# Fitting a nanobody to an SCP2 domain

The nanobody covers a mostly helical surface on an SCP2 domain-containing protein from *Akanthomyces muscarius*. A cluster of methionines lies beside a proline-bearing loop and a helix that presents histidine, lysine and tyrosine.

Target sequence: MSSQNTDQADSSQALKCVESRLANEEDRTALISRINAVIAFNIGSESWSVDLKQTGTISKPASESRDMTITVSDEDFMKIHNKKLNAQMAGMQGKLKFDPKDMGLLHKVAYLW

Starting nanobody: QVQLQESGGGLVQAGGSLRLSCAASGSVSSLFFVGWYRQAPGKLRELVAAIFINGRTHYADSVKGRFTISRDNAKNTVYLQMNSLKAEDTAVYYCNAIPNINEPGEYYWGQGTQVTVSS

Folding the sequences together gives this model.
Amino acid sequence: MSSQNTDQADSSQALKCVESRLANEEDRTALISRINAVIAFNIGSESWSVDLKQTGTISKPASESRDMTITVSDEDFMKIHNKKLNAQMAGMQGKLKFDPKDMGLLHKVAYLW
Amino acid sequence: QVQLQESGGGLVQAGGSLRLSCAASGSVSSLFFVGWYRQAPGKLRELVAAIFINGRTHYADSVKGRFTISRDNAKNTVYLQMNSLKAEDTAVYYCNAIPNINEPGEYYWGQGTQVTVSS
Repeated sequence: MSSQNTDQADSSQALKCVESRLANEEDRTALISRINAVIAFNIGSESWSVDLKQTGTISKPASESRDMTITVSDEDFMKIHNKKLNAQMAGMQGKLKFDPKDMGLLHKVAYLW
Repeated sequence: QVQLQESGGGLVQAGGSLRLSCAASGSVSSLFFVGWYRQAPGKLRELVAAIFINGRTHYADSVKGRFTISRDNAKNTVYLQMNSLKAEDTAVYYCNAIPNINEPGEYYWGQGTQVTVSS
């Protein structure tokens, strides 16, 4: 008999926020139009991607066909979401990691937070 | 509104130097990010060098040690000093700026300046 209580970690708050946005058809359509990219997220030890180019769906594990990868803690993601931390400043401080070639796309990801 | 004007391009011999300027004007208090990108015919636009509001810099591997990005905040101008130029550096160079504001999706491009490196 399997232990159902060994599922220690729930999904991150970041993942839950993105799932909530994708559940709303109007938000999903707007995000695809505005961002038009596949974004991979490393949130703490959790990795997944969101397709905001075609499908509006999350892939876990993260899609190999990604346009950028963002690494950030769940805590810092939620600070950005709650407007307590600016994403670009987080990047400069090393709290949010990304390839600088993707700075323009990072700015568009603001529609998602 | 922010407008960006690039200048300083031109024709130069391989091994030579050029200094590009990106001057920002309009409703500009500060720029969080300024990047120099380049696009050669038939190629995608690629990041060459960038400078952040805190002075941190980034360079593409192909230009490290040859190019230096700097900024003069009093003039709202960002410079790209390009030394030891190669034929492969021939491209239109564009500056891109992201203002230090929270408005999603707002960023600005200049019109570009041609750099041509002859052998």

All structures and outcomes here are computed, and none has been confirmed by experiment. Numbering is sequential along each chain and follows no antibody scheme. Each round mutates the current lead, initially the starting nanobody, and is compared with it.

## The methionine cluster and the neighbouring helix

In CDR1, binder Phe32 rests against target Gln88, Met89, Met92 and Met103, while Ile53 in CDR2 touches target Met92. Could you say whether F32S/I53P is favourable for binding?

No, it is predicted to be unfavourable, and the starting design stays. No reliable complex emerges. Serine probably leaves the methionines uncovered, and proline may distort CDR2.

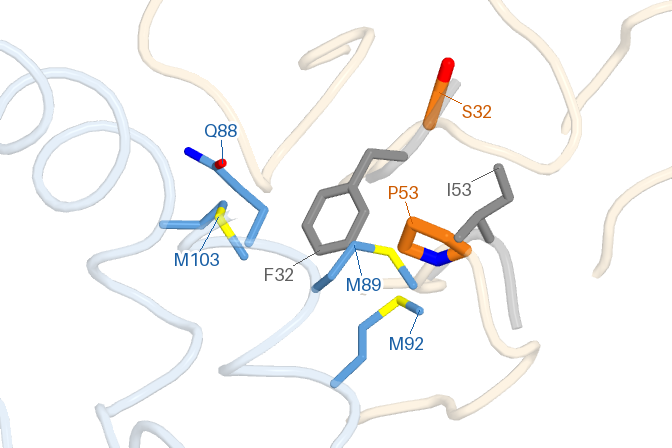
F32S/I53P is overlaid on the earlier pose near target Gln88, Met89, Met92 and Met103, with old side chains gray, new ones orange and target residues blue. The close-ups each come from a single predicted structure, whose polar contacts are dashed; the discussion ignores those that don't recur across predictions.

Suppose N54A/G105M/Y107P is swapped in. Binder Asn54 touches target Met92, and in CDR3, Gly105 grazes target His107 and Tyr111 while Tyr107 lies against target Gly104, His107 and Lys108. Would that be an upgrade?

No, it is a predicted downgrade and is dropped. The binding geometry is uncertain, but proline could bend CDR3, and methionine may not fit where glycine does.

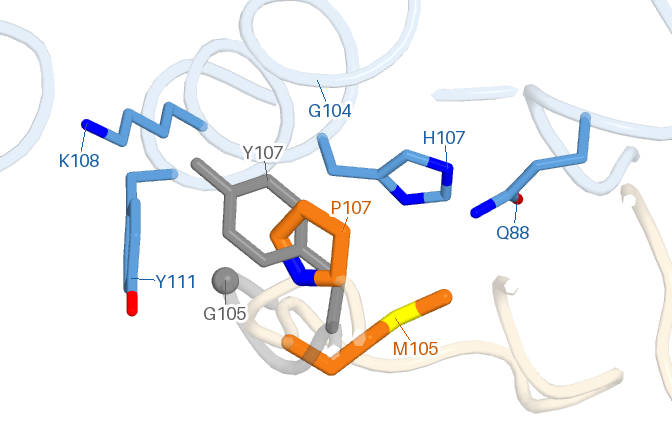
Y107P and G105M appear with target Gly104, His107, Lys108 and Tyr111.

Binder His58 leans on target Pro100, Ile101 just reaches target Asn86, and Tyr107 covers target Gly104, His107 and Lys108. Does H58N/I101V/Y107D give a better, worse or equivalent binder?

A far better one, by prediction, and it becomes the current lead. Asn58 still meets target Pro100, Val101 brushes target Asn86, Gln88 and His107, and Asp107 rests only on target Gly104. Binder Tyr37 gains a hydrogen bond to the backbone of target Lys101, the Pro99 backbone bonds to target Gln88, and Glu106 forms a salt bridge with target Lys108. Meanwhile, binder Phe32, Phe52 and Arg56 loosen from target Met89, Met103 and Gly91, respectively. A smaller, acidic residue may sit better near target Lys108, though no mutation can be credited alone.

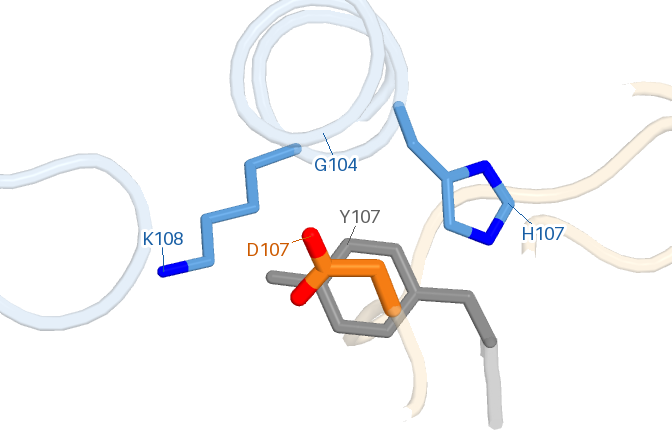
Y107D appears beside target Gly104, His107 and Lys108.

## Aromatic rings and the CDR3 turn

Binder Phe33 presses on target Met103, Phe52 skims target Pro100 and Met103, and Gly105 skims target His107, Lys108 and Tyr111. Is F33V/F52V/G105V a favourable change?

No, it is computed to be strongly unfavourable, so the lead stands. The variant cannot be placed reliably. Valine is hydrophobic but probably lacks the reach of the rings, and it restricts the backbone more than glycine.

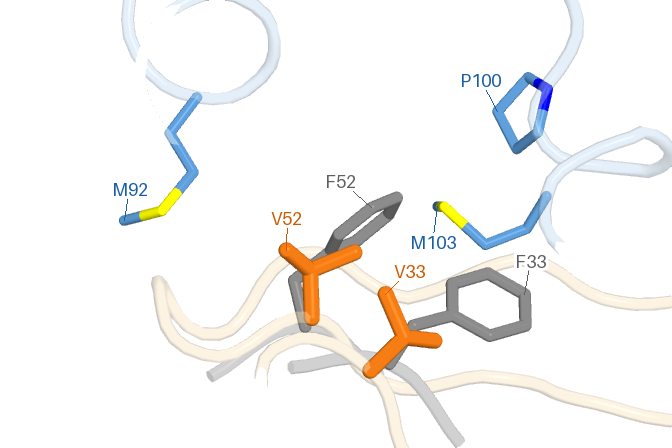
F33V and F52V are shown with target Met92, Pro100 and Met103.

Suppose F33T/G105L goes in, again replacing the ring on target Met103 and the glycine beside the target helix. Would that improve binding?

No, predicted binding falls steeply, with no dependable structure. Sparing binder Phe52 is therefore not enough, which suggests that the ring at 33, the glycine at 105 or both matter.

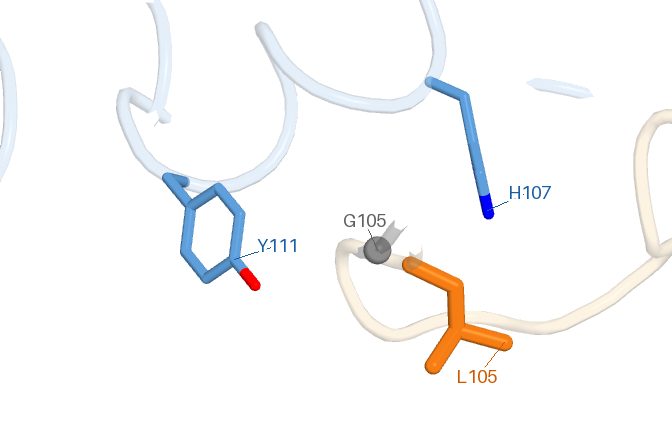
G105L is overlaid on the lead's pose near target His107 and Tyr111.

Binder Phe32 now contacts target Gln88, Met92 and Met103, and Pro104 sits against target Ala110 and Tyr111. Is F32Q/P104L better, worse or equivalent?

It is modelled as far worse, and its placement is unresolved. Polar glutamine is probably a poor partner for methionines, while leucine gives up the rigid ring that may shape the turn.

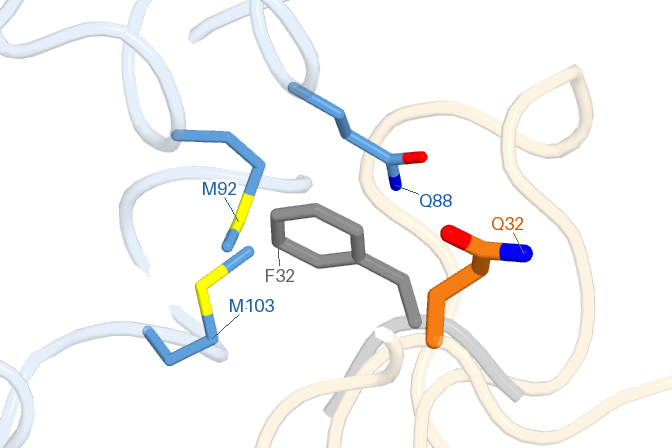
F32Q is overlaid on the lead's pose among target Gln88, Met92 and Met103.

## CDR3 and its neighbours along the target helices

Binder Ile98 spans target Met103 and His107, Asn100 grazes target Gln88, and Asp107 touches target Gly104. Would you call I98L/N100K/D107E favourable?

No, the prediction is highly unfavourable and offers no trustworthy complex. Even conservative mutations can spoil a close fit by moving a branch or lengthening a side chain. The added positive charge could also contribute.

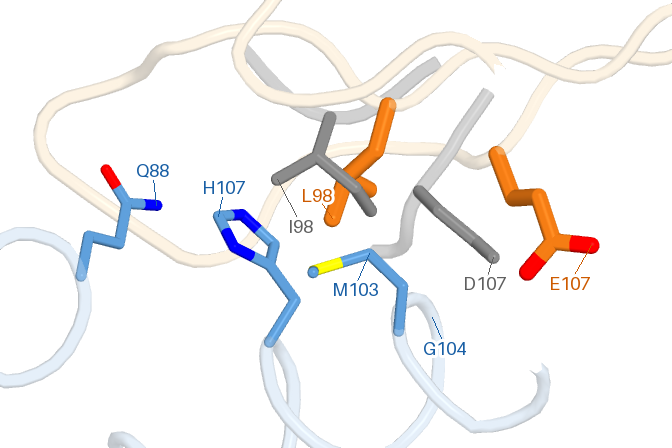
I98L and D107E appear with target Gln88, Met103, Gly104 and His107.

Imagine I98S/N102L, which replaces that same isoleucine and the binder asparagine that hydrogen-bonds to target Asn86. Is it an upgrade?

No, it is a large computed downgrade, without a settled binding mode. Serine probably leaves a gap beside target Met103. Leucine cannot make the side-chain hydrogen bond, but this pair does not show whether that bond matters.

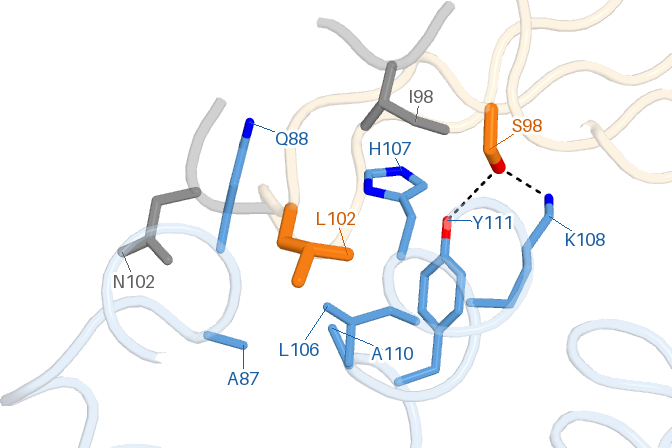
N102L and I98S are drawn with target residues including Ala87, Gln88 and His107.

Binder Phe32 covers target Gln88, Met92 and Met103, and Glu106 pairs with target Lys108. How does F32M/E106K rate: better, worse or equivalent?

Expected binding is far worse, and the new contacts are uncertain. The introduced lysine may repel target Lys108, and flexible methionine may be no substitute for a flat ring.

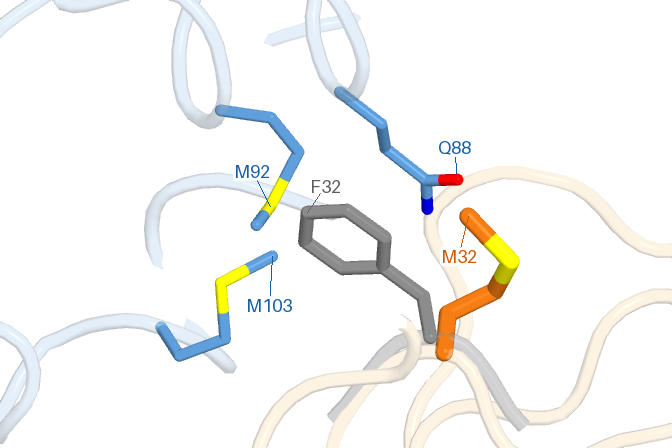
F32M is overlaid on the lead's pose by target Gln88, Met92 and Met103.

Binder Asn58 touches target Pro100, and Pro104 meets target Ala110 and Tyr111. Could N58R/P104L be favourable?

No, it is predicted to be very unfavourable, with no convincing placement. P104L has now appeared in two poor variants, which casts suspicion on it, although a long, positive arginine near target Lys101 could also hurt.

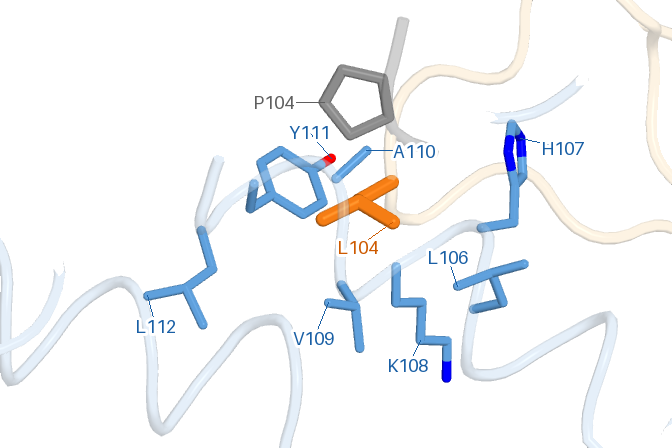
P104L is overlaid on the lead's pose along target Leu106 through Leu112.

Suppose I98T/V101L replaces the binder isoleucine on target Met103 and His107 and the valine that brushes target Asn86, Gln88 and His107. Would that be a step up?

No, it is modelled as a big step down, and no firm arrangement emerges. Threonine keeps isoleucine's branching but is shorter and more polar, so it may cover the methionine poorly. Leucine's share is unknown.

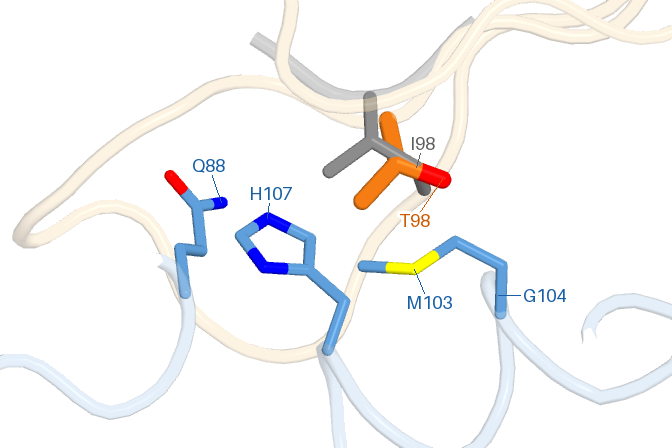
I98T is overlaid on the lead's pose near target Gln88, Met103, Gly104 and His107.

Binder Phe32 lies on the methionine cluster, while Glu103 and Gly105 lightly touch the helix around target His107. Is F32T/E103G/G105E stronger, weaker or equivalent?

It is predicted to be far weaker, with unclear geometry. Losing the ring is again a plausible cause. Moving the glycine also changes where CDR3 can bend easily.

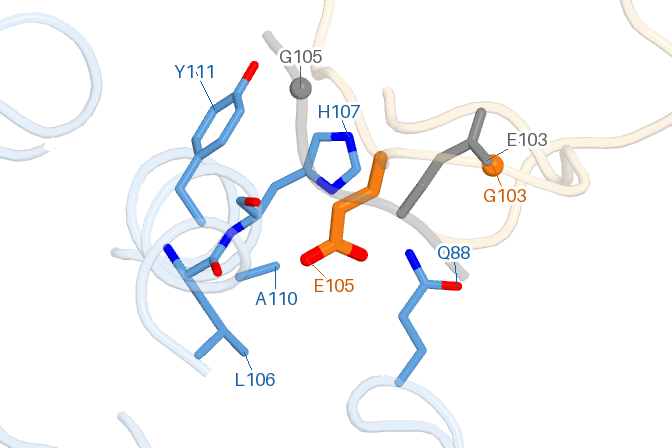
G105E and E103G are overlaid on the lead's pose near target His107, Ala110 and Tyr111.

The backbone of binder Pro99 bonds to target Gln88, which Asn100 also grazes, and Asn102 bonds to target Asn86. Is P99S/N100W/N102R a favourable move?

No, the computed effect is sharply unfavourable, and the complex is poorly defined. Removing proline may loosen the loop just as it has to accommodate two bulky side chains.

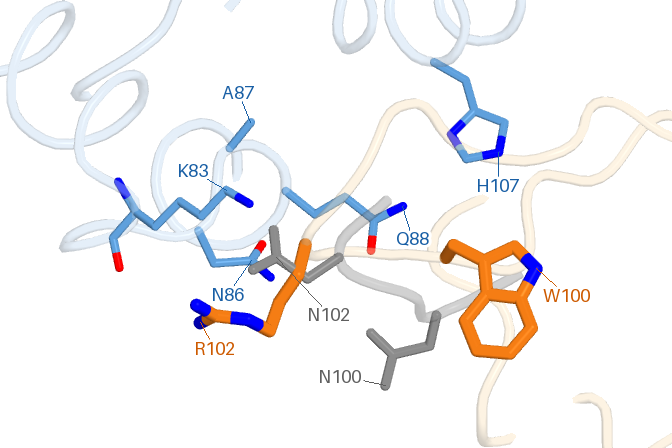
N102R and N100W are overlaid on the lead's pose near target Lys83, Asn86 and Gln88.

## The rim and centre of the interface

Say R56P/E106G is introduced, where binder Arg56 just reaches target Gly91 and Glu106 holds the salt bridge to target Lys108. Is that an upgrade?

No, a major downgrade is predicted, with no reliable pose to inspect. Both charges disappear, but backbone effects may matter as much, since proline constrains CDR2 and glycine loosens CDR3.

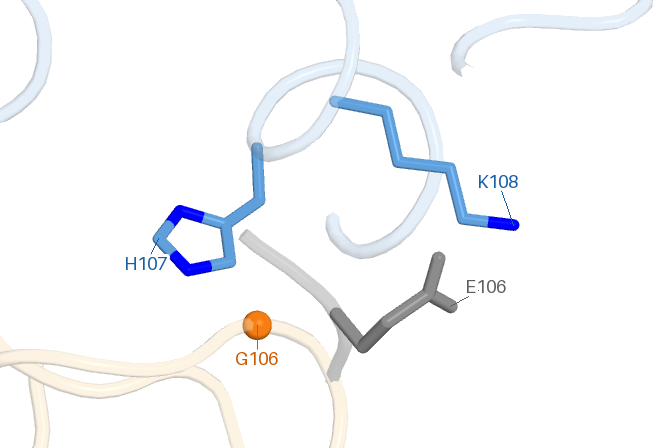
E106G is overlaid on the lead's pose beside target His107 and Lys108.

Binder Phe33 contacts target Met103, Asn100 skims target Gln88, and Pro104 rests on target Ala110 and Tyr111. Does F33G/N100T/P104L come out better, worse or level?

It comes out far worse in the prediction and finds no clear position on the target. Removing one hydrophobic contact while reshaping another probably undermines both sites.

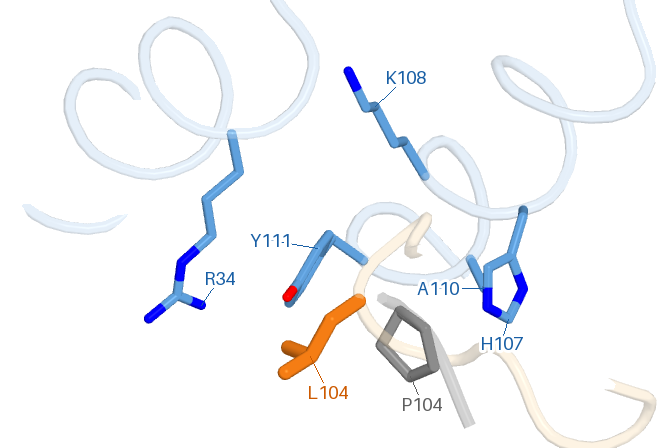
P104L is overlaid on the lead's pose near target Arg34, Ala110 and Tyr111.

Binder Ile98 fits against target Met103 and His107, followed by Pro99 and Asn100 at target Gln88. Might I98W/P99L/N100T be favourable?

No, it is expected to be very unfavourable, and its contacts cannot be assigned. Tryptophan may be too large for isoleucine's place, and the loop again loses a proline.

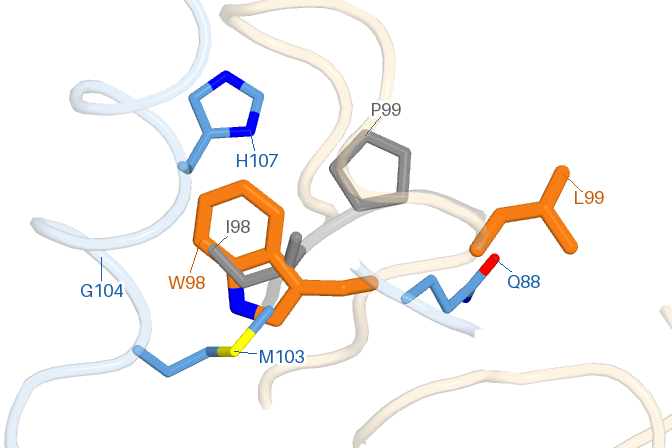
I98W and P99L appear with target Gln88, Met103, Gly104 and His107.

Suppose F52Y/E103K alters two light contacts, binder Phe52 near target Pro100 and Met103, and binder Glu103 near target His107. Would binding benefit?

No, modelled binding suffers greatly, leaving no credible complex. Such faint contacts do not explain the drop. An awkwardly buried hydroxyl or a charge reversal near the lysine-bearing helix might.

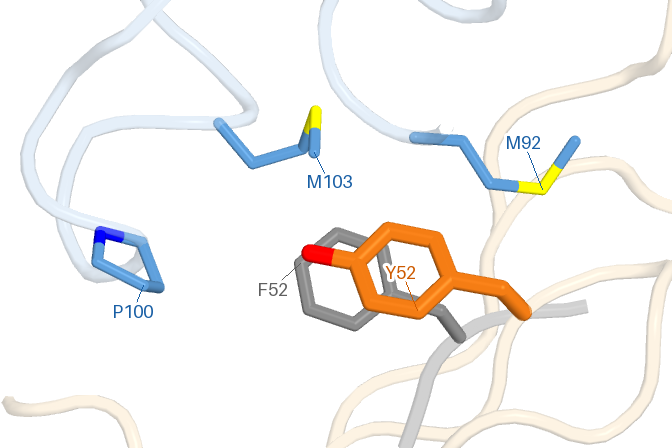
F52Y is shown with target Met92, Pro100 and Met103.

Binder Asn58 lies on target Pro100, and Glu106 pairs with target Lys108. Is N58Y/E106D better, worse or equivalent?

It is predicted to be about equivalent, so the current lead is kept. Tyr58 also rests on target Pro100, while the shorter Asp106 only brushes target His107 and Lys108. The salt bridge thus seems dispensable, unless tyrosine compensates for its loss.

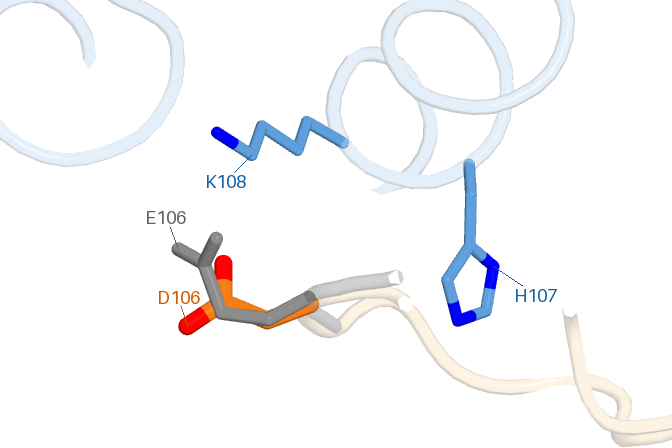
E106D appears beside target His107 and Lys108.

Binder Val101 lightly touches target Asn86, Gln88 and His107, and Asn102 hydrogen-bonds to target Asn86. Could you say whether V101I/N102D is favourable?

Yes, it is predicted to be strongly favourable and becomes the current lead. Ile101 nestles against target Asn86, Gln88 and Met89, and its backbone bonds to that asparagine. Asp102 has no stable target contact. Binder Phe32 and Phe52 regain their packing with target Met89 and Met103, respectively, and Arg56 bonds to the backbone of target Met92. Binder Pro99 loses its bond to target Gln88.

The starting design also has Ile101 but makes little use of it, so its closer fit probably depends on the other mutations. Aspartate may help through loop shape or charge, though neither mutation is tested alone.

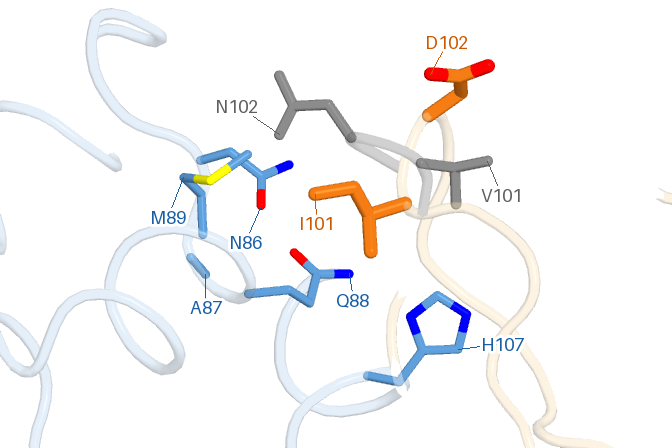
V101I/N102D appears with target Asn86, Ala87, Gln88, Met89 and His107.

## The whole interface

The best design carries H58N/N102D/Y107D, with position 101 back to isoleucine. It is predicted to bind far better than the start, and its interface is modelled with confidence.

Final sequence: QVQLQESGGGLVQAGGSLRLSCAASGSVSSLFFVGWYRQAPGKLRELVAAIFINGRTNYADSVKGRFTISRDNAKNTVYLQMNSLKAEDTAVYYCNAIPNIDEPGEDYWGQGTQVTVSS

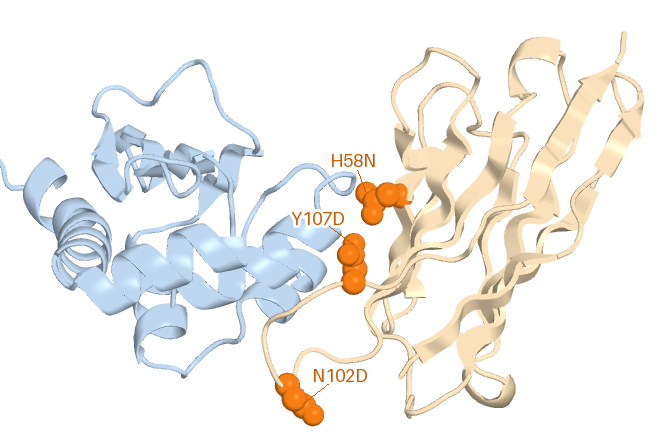
The final complex shows the target in pale blue and the binder in pale orange, with side chains that differ from the start as orange spheres.

What does this target want from a binder?

The predictions favour hydrophobic cover for its methionines: phenylalanines at binder positions 32, 33 and 52, and isoleucines at 98 and 101. Along the neighbouring helix, they favour binder Pro104 against target Ala110 and Tyr111, Gly105 bonding backbone to backbone with target His107, and a compact Asp107 against target Gly104. Framework residues Tyr37 and Leu47 meet the target loop around Lys101, while binder position 58 appears to accept asparagine or tyrosine.

Both predicted gains include a new aspartate in CDR3, whereas every variant that adds lysine or arginine fares much worse. Because mutations always come in groups, these lessons remain inferences. On balance, the predictions favour keeping CDR3 acidic and avoiding smaller or more polar replacements for the phenylalanines, a different shape at 98, loss of the CDR3 prolines, and added bulk at 105.